# Editing a minibinder against a MoaD/ThiS family protein

The binder covers a patch of β-strands and neighbouring loops on a MoaD/ThiS family protein from Alphaproteobacteria, where hydrophobic side chains lie among charged ones. It is an 84-residue helical minibinder that faces the target with helices 1 and 3. Every structure here is computed, and every change in binding is a model's assessment of a predicted interface, not a measurement.

Target sequence: MLHIRYFASLRDQMGRTEESLETTASTPKALIAELQARDRQAELLGEPFVRIIINDEIAELESPLSPGDTVAFCPPFSGG

Starting binder sequence: GEEEEEEEEEEVEELIEEVAFLLRAFARNAGPSERGRIAAGFKAMERFREFVRREGGSRRSRRRIRNFRDALLFFIDALLRQRR

Co-folded model of the target and the binder:
């Protein structure tokens, strides 16, 4: 089971702040693909500037995931 | 409106939680050169918590916290570029 958090504008776009997902995904790349298969709004997670944080560590699409991990998705900084 | 007041209070608490999470992530991944920026960030967050505690979630307070969150996102992006 993974714990997923959505930050900033992603919270509004996903319609939720967090969720738990039973999955066999072992990388954020696989996790995103699974979310996209279930939810059209998750297409935003595949954008090249979305940041991934696993358990307070900045991560990459190929970083390893373990059961019980928290995966946070953050949008890129929007200038303003 | 009643919904506006609820949204403002919830948004402030959510903003504070976002800032706290982003600060922890930045602090965990930053090198020694960023420790001053990290300390300033925690100090600013403490001031925001005090403002909310005394006055509640106001439009001005939410904007200040939102601007601070956006600055943290900028620093996290910059950290990634510097870590090459």

Each step edits the current lead, initially the starting binder, and is compared with it.

## Step 1: E18D, R69N, A71V, I76L

Binder E18 rests against target F7, hydrogen-bonds to the backbone of target A8 and forms a salt bridge with target R11. Binder R69 also meets that alanine, while A71 and I76 graze target F77 and I58, respectively.

The modelled interaction gets weaker, and the variant cannot be placed reliably on the target. Aspartate keeps the charge of E18 but may be too short to reach both polar partners, although any of the four edits could be responsible.

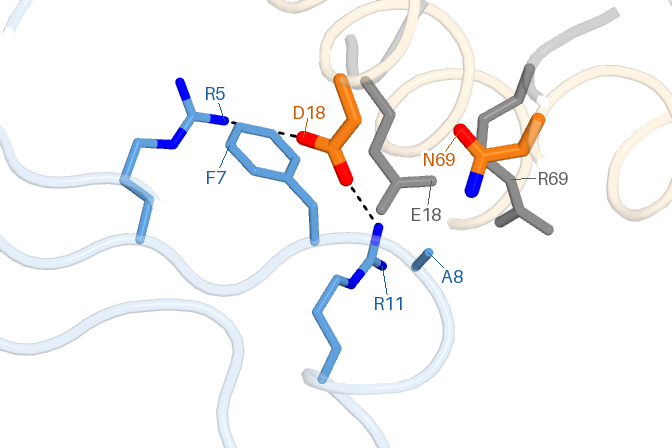
E18D and R69N near target F7, A8 and R11, with old side chains in gray, new ones in orange and target residues in blue. Here and below, any dashes link polar atoms that lie close in one sampled model; the text follows the consensus of the predictions, so the two can differ.

## Step 2: R28K, I76L, R83L

Binder R28 lies against the acidic target pair D56 and E57. Binder I76 skims target I58, and loop residue R83 has no lasting contact.

Together these edits are predicted to destabilize the complex, leaving its arrangement uncertain. Two are conservative and the third lies off the interface, so the contacts offer little explanation.

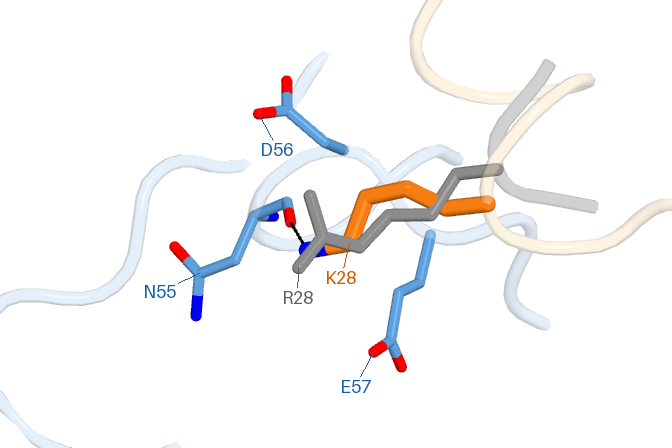
R28K beside target N55, D56 and E57.

## Step 3: E14H

Binder E14, in helix 1, makes only glancing contact with target R11 and T17.

With histidine here, the modelled interaction weakens and no dependable binding position emerges. Losing a negative charge near the arginine could matter in this setting, but the original contact is too faint to establish that.

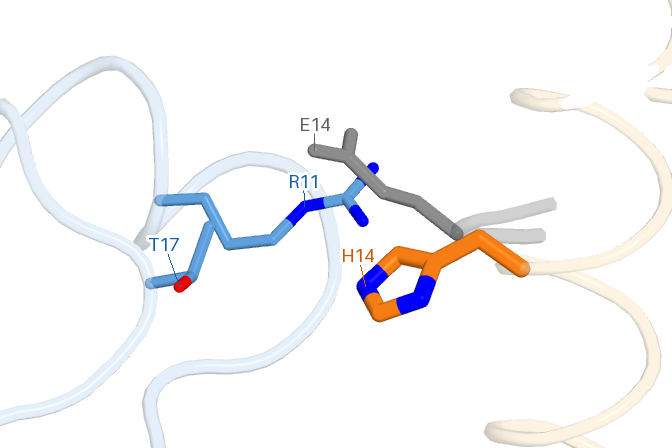
E14H with target R11 and T17.

## Step 4: R28Q, R69K, L73V, L80M

Binder R28 adjoins target D56 and E57, and R69 touches target A8. Further along helix 3, L73 covers target C74 and F77, and L80 meets target R51 and I58.

The predicted complex is less stable, with no trustworthy geometry. Valine shortens a hydrophobic contact and glutamine removes a charge beside an acidic loop; either might contribute.

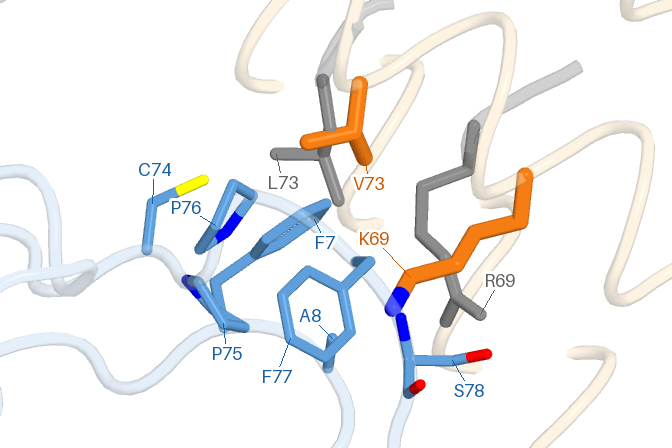
L73V and R69K near target F7, A8, C74 and F77.

## Step 5: L22W, A25M, D77P, L79F

In helix 1, binder L22 contacts target F7, and A25 sits against target I53 and D56. In helix 3, D77 forms a salt bridge with target R51, and L79 brushes target I58.

Predicted binding falls, and the model finds no convincing fit. The larger side chains may crowd the interface, while proline, which lacks a backbone NH, may distort helix 3.

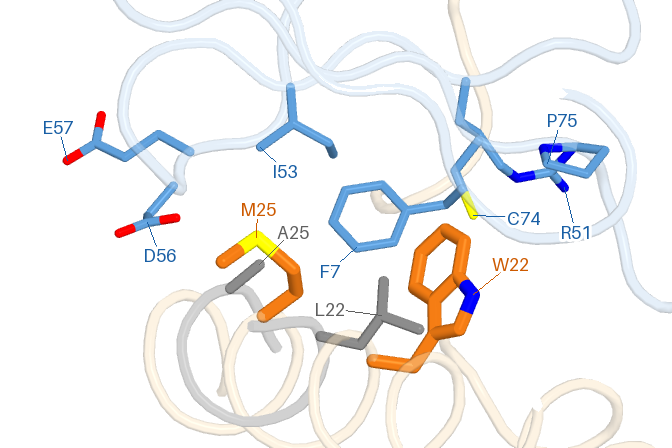
L22W and A25M facing target F7, I53 and D56.

## Step 6: R24S, R28E, R69F, D77G

Binder R24 just reaches target D56, and R28 lies along target D56 and E57. Binder R69 meets target A8, while D77 pairs with target R51.

This combination is predicted to destabilize the complex, and its placement is unresolved. Glutamate at position 28 could be repelled by the acidic loop, and glycine could loosen helix 3.

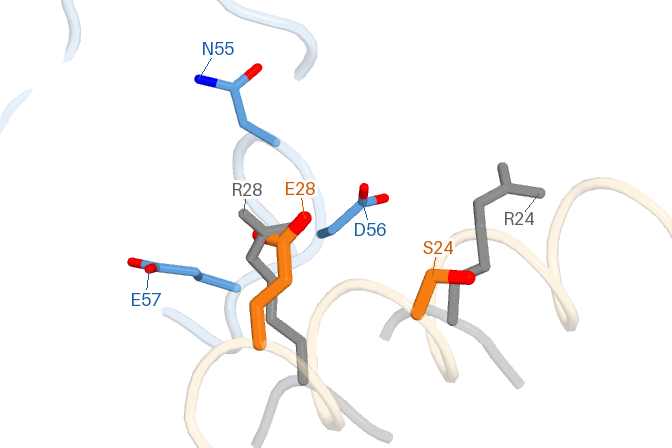
R28E and R24S, overlaid on the earlier design's pose, near target D56 and E57.

## Step 7: F21T

The ring of binder F21 spans target F7, I53 and A72, a hydrophobic patch.

The modelled interaction gets weaker, without a well-defined complex. Threonine is much smaller and partly polar, so with the surrounding residues unchanged it may leave that patch poorly covered.

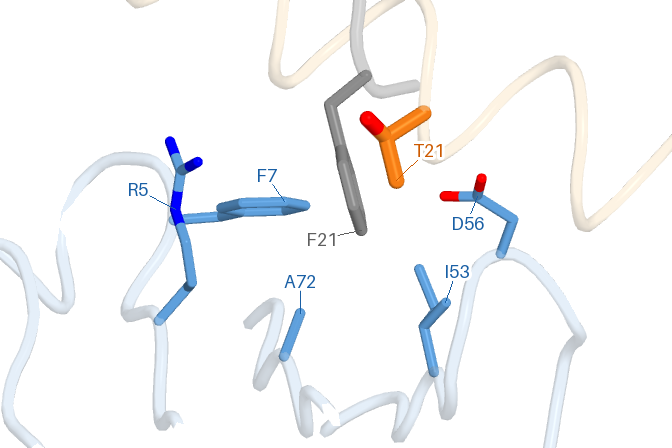
F21T against target F7, I53 and A72.

## Step 8: E14A, L22H, L79A

Binder L22 leans on target F7. E14 lightly touches target R11 and T17, and L79 is at the edge of target I58.

The result is a weaker predicted interaction whose structure remains in doubt. A polar histidine may suit the phenylalanine less well than leucine does, though the two alanine edits cannot be excluded.

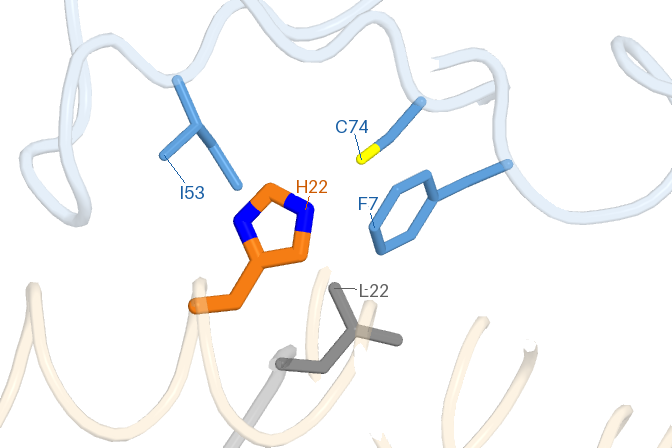
L22H, overlaid on the earlier design's pose, near target F7, I53 and C74.

## Step 9: R28A, D77L

Both original residues face opposite charges: binder R28 meets target D56 and E57, and binder D77 is salt-bridged to target R51.

Replacing them is predicted to destabilize the complex, and the binder has no clear position. Neither alanine nor leucine can make side-chain hydrogen bonds, so lost polar interactions are a plausible cause.

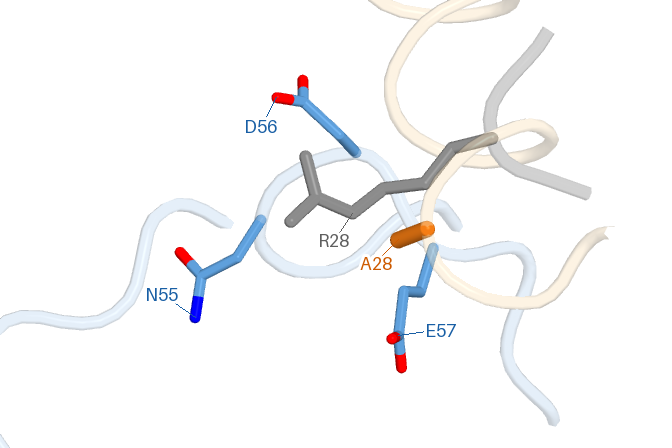
R28A, overlaid on the earlier design's pose, beside target D56 and E57.

## Step 10: L22V, R28K, D77N

Binder L22 touches target F7, R28 flanks target D56 and E57, and D77 pairs with target R51.

The modelled interaction gets stronger, and this variant becomes the current lead. The binder settles into a different position. Its V22 reaches both target F7 and F77, while K28 only skims the acidic pair. N77 gives up the salt bridge, instead contacting target P76 and F77 and hydrogen-bonding to the latter's backbone.

Binder L15 and E18 also gain contact with target F77, and A25 with target I58. Binder N29 loses its hydrogen bond to target D56 and its close contact with I58, and R69 leaves target A8. Fuller enclosure of target F77 probably outweighs these losses, but no single edit can take the credit.

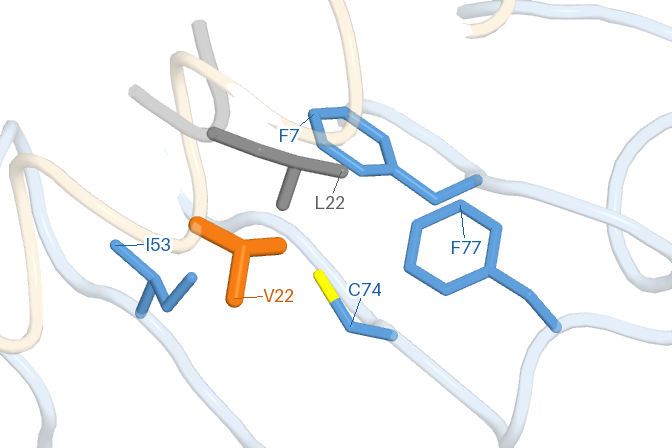
L22V with target F7, I53, C74 and F77.

## Step 11: L15R, E18Q, F26R, I76V

In the current lead, binder L15, E18 and I76 all contact target F77, and F26 meets target I58. E18 also retains its contacts with target F7, A8 and R11.

Predicted stability drops sharply, and no reliable complex forms in the model. The arginines bring charge to hydrophobic contacts, glutamine cannot keep the salt bridge, and valine offers less surface. These effects may add up.

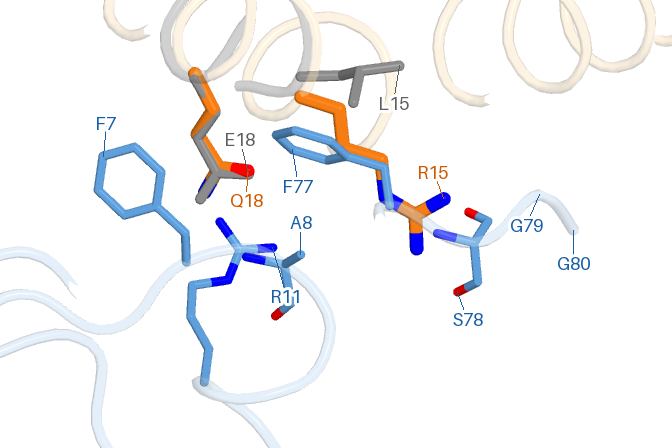
E18Q and L15R, overlaid on the earlier design's pose, near target F7, R11 and F77.

## Step 12: A25G, L73N

Binder A25 nestles against target I53, E57 and I58, while L73 lies on target F77.

The modelled interaction weakens. Yet new contacts appear: G25 makes a backbone-to-backbone hydrogen bond with target I58, N73 touches target F77 and S78 and bonds to the serine's backbone, and binder V22 reaches target I53. These apparently fail to repay the lost nonpolar surface or glycine's cost to helix stability.

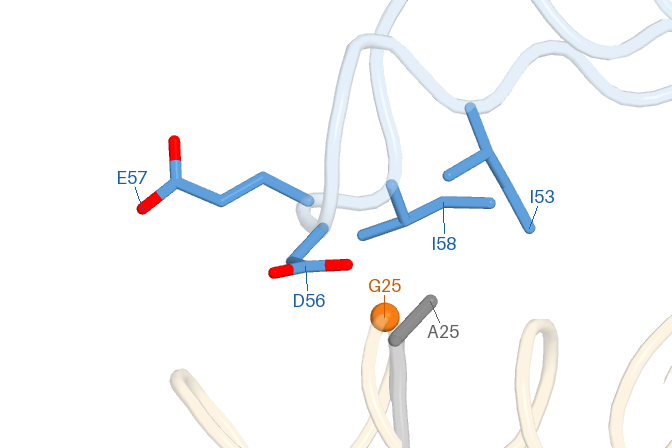
A25G beside target I53, D56, E57 and I58.

## Step 13: F26V

Binder F26, in helix 1, rests its ring on target I58.

The edit is predicted to destabilize the complex. V26 scarcely reaches the isoleucine, and binder L80 loses its close fit against target R51, although K28 gains contact with target D56. Valine is hydrophobic but probably too short for this site.

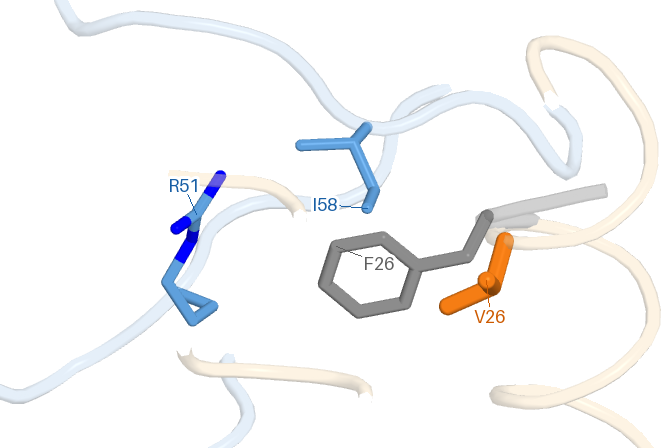
F26V near target R51 and I58.

## Step 14: E18T, F21Q, L80G, R84K

Binder E18 engages target F7, A8, R11 and F77, and F21 covers target F7, I53 and A72. L80 touches target R51 and F77, with a backbone hydrogen bond to the arginine. Terminal R84 has no persistent partner.

The modelled interaction gets much weaker, and the binding arrangement is uncertain. Losing the glutamate's salt bridge together with hydrophobic contacts on both helices is a likely cause.

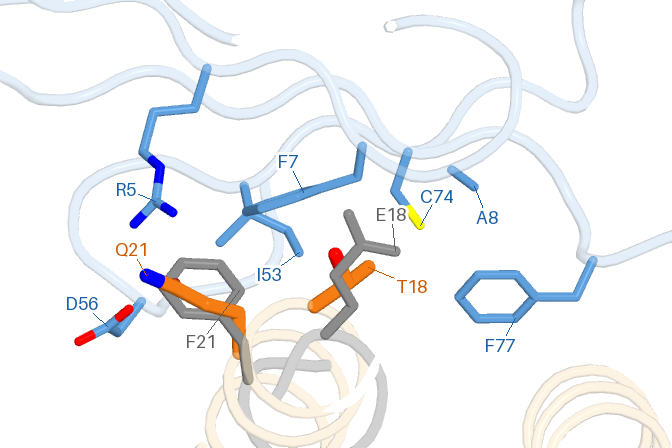
F21Q and E18T near target F7, A8, I53 and F77.

## Step 15: E9G, V19A, F21T, I38V

Binder F21 covers target F7, I53 and A72, and V19 grazes target F77. Neither E9 nor helix 2 residue I38 has a steady contact.

This set is predicted to stabilize the complex and is carried forward. T21 keeps contact with target F7 and I53, while G9, A19 and V38 make no lasting contacts. Binder R24 gains a salt bridge with target D56, and A25 now touches that aspartate too, although V22 loses target F77.

A smaller residue at position 21 may let helix 1 approach the acidic loop. However, F21T alone lowered predicted binding in step 7, so any benefit seems to depend on the other edits, here or in step 10.

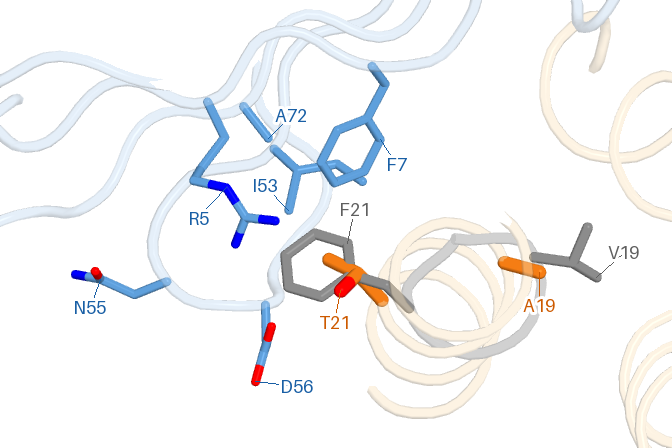
F21T and V19A near target F7, I53 and D56.

## Step 16: R66T, L79Y

Both positions lie in helix 3. Binder R66 has no regular target partner, and L79 only brushes target R51.

The predicted complex is greatly destabilized, with no credible placement. Such sparse contacts do not explain the loss; an effect on the binder's own fold is possible.

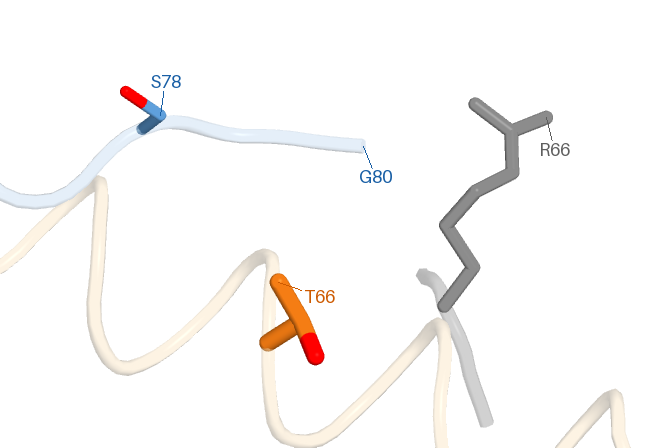
R66T, overlaid on the earlier design's pose, near target S78 and G80.

## Step 17: E14H

Binder E14 now lies against target R11.

Histidine strengthens the modelled interaction, and the variant becomes the current lead. H14 contacts both target R11 and T17, suggesting that its ring covers this edge more fully. The same edit weakened predicted binding in step 3, so the intervening edits have probably altered how this position meets the target.

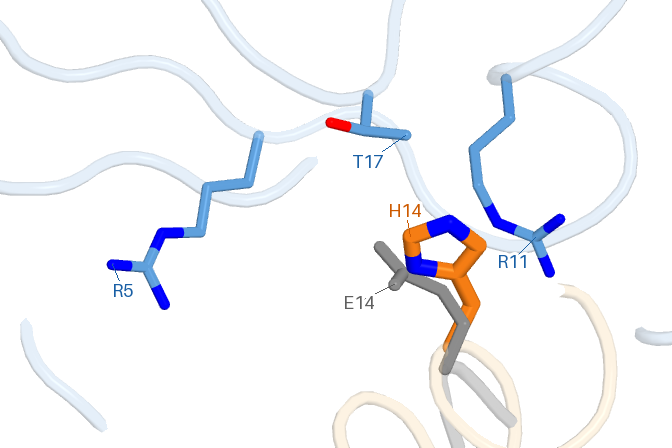
E14H with target R5, R11 and T17.

## Step 18: E8F, I76L

Binder E8 has no sustained target contact, whereas I76 adjoins target F77.

The pair is predicted to stabilize the complex and is kept. F8 remains off the interface, and L76 stays on target F77. Binder V22 regains that ring, and L80 adds target C74. Leucine may fit better in the repositioned helix, but I76L also appeared in the weaker predictions of steps 1 and 2, and it is never tested alone.

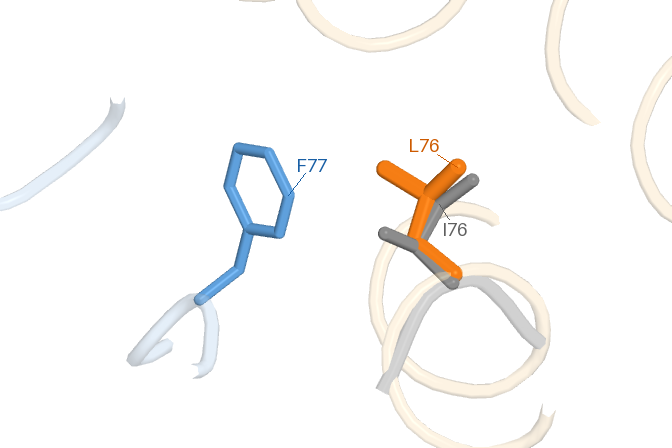
I76L beside target F77.

## The resulting design

The best design overall combines L22V, R28K and D77N; E9G, V19A, F21T and I38V; E14H; and E8F and I76L. Its modelled interaction is far stronger than the starting binder's, and its interface is predicted with confidence.

Final binder sequence: GEEEEEEFGEEVEHLIEEAATVLRAFAKNAGPSERGRVAAGFKAMERFREFVRREGGSRRSRRRIRNFRDALLFFLNALLRQRR

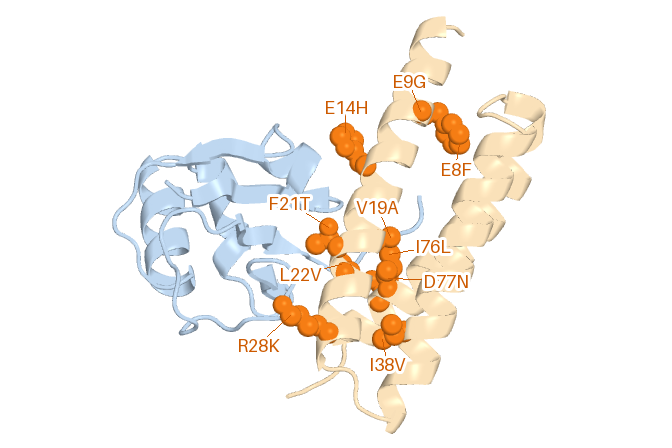
The whole final complex, with the target in pale blue, the binder in pale orange and side chains that differ from the start as orange spheres.

## What this target wants from a binder

The predictions favor a largely nonpolar pocket around target F77, built from binder L15, V22, L73, L76 and L80, with N77 hydrogen-bonding to the target backbone. Across target F7, I53 and I58, they favor compact residues at binder positions 22 and 25 and a large hydrophobic one at 26. Threonine suits position 21, and histidine position 14, only in the later designs.

Complementary charges border this core. Binder E11 and E18 pair with target R11, and E18 also bonds to the backbone of target A8. Binder R24 and K28 pair with target D56 and E57, respectively, while L80 and Q82 make backbone hydrogen bonds with target R51.

The predictions argue against shrinking binder F26. Less certainly, because these edits came in groups, they discourage replacing E18, putting polar residues at positions 15, 22 or 73, placing an acid at 28, and introducing glycine or proline where the helices meet the target.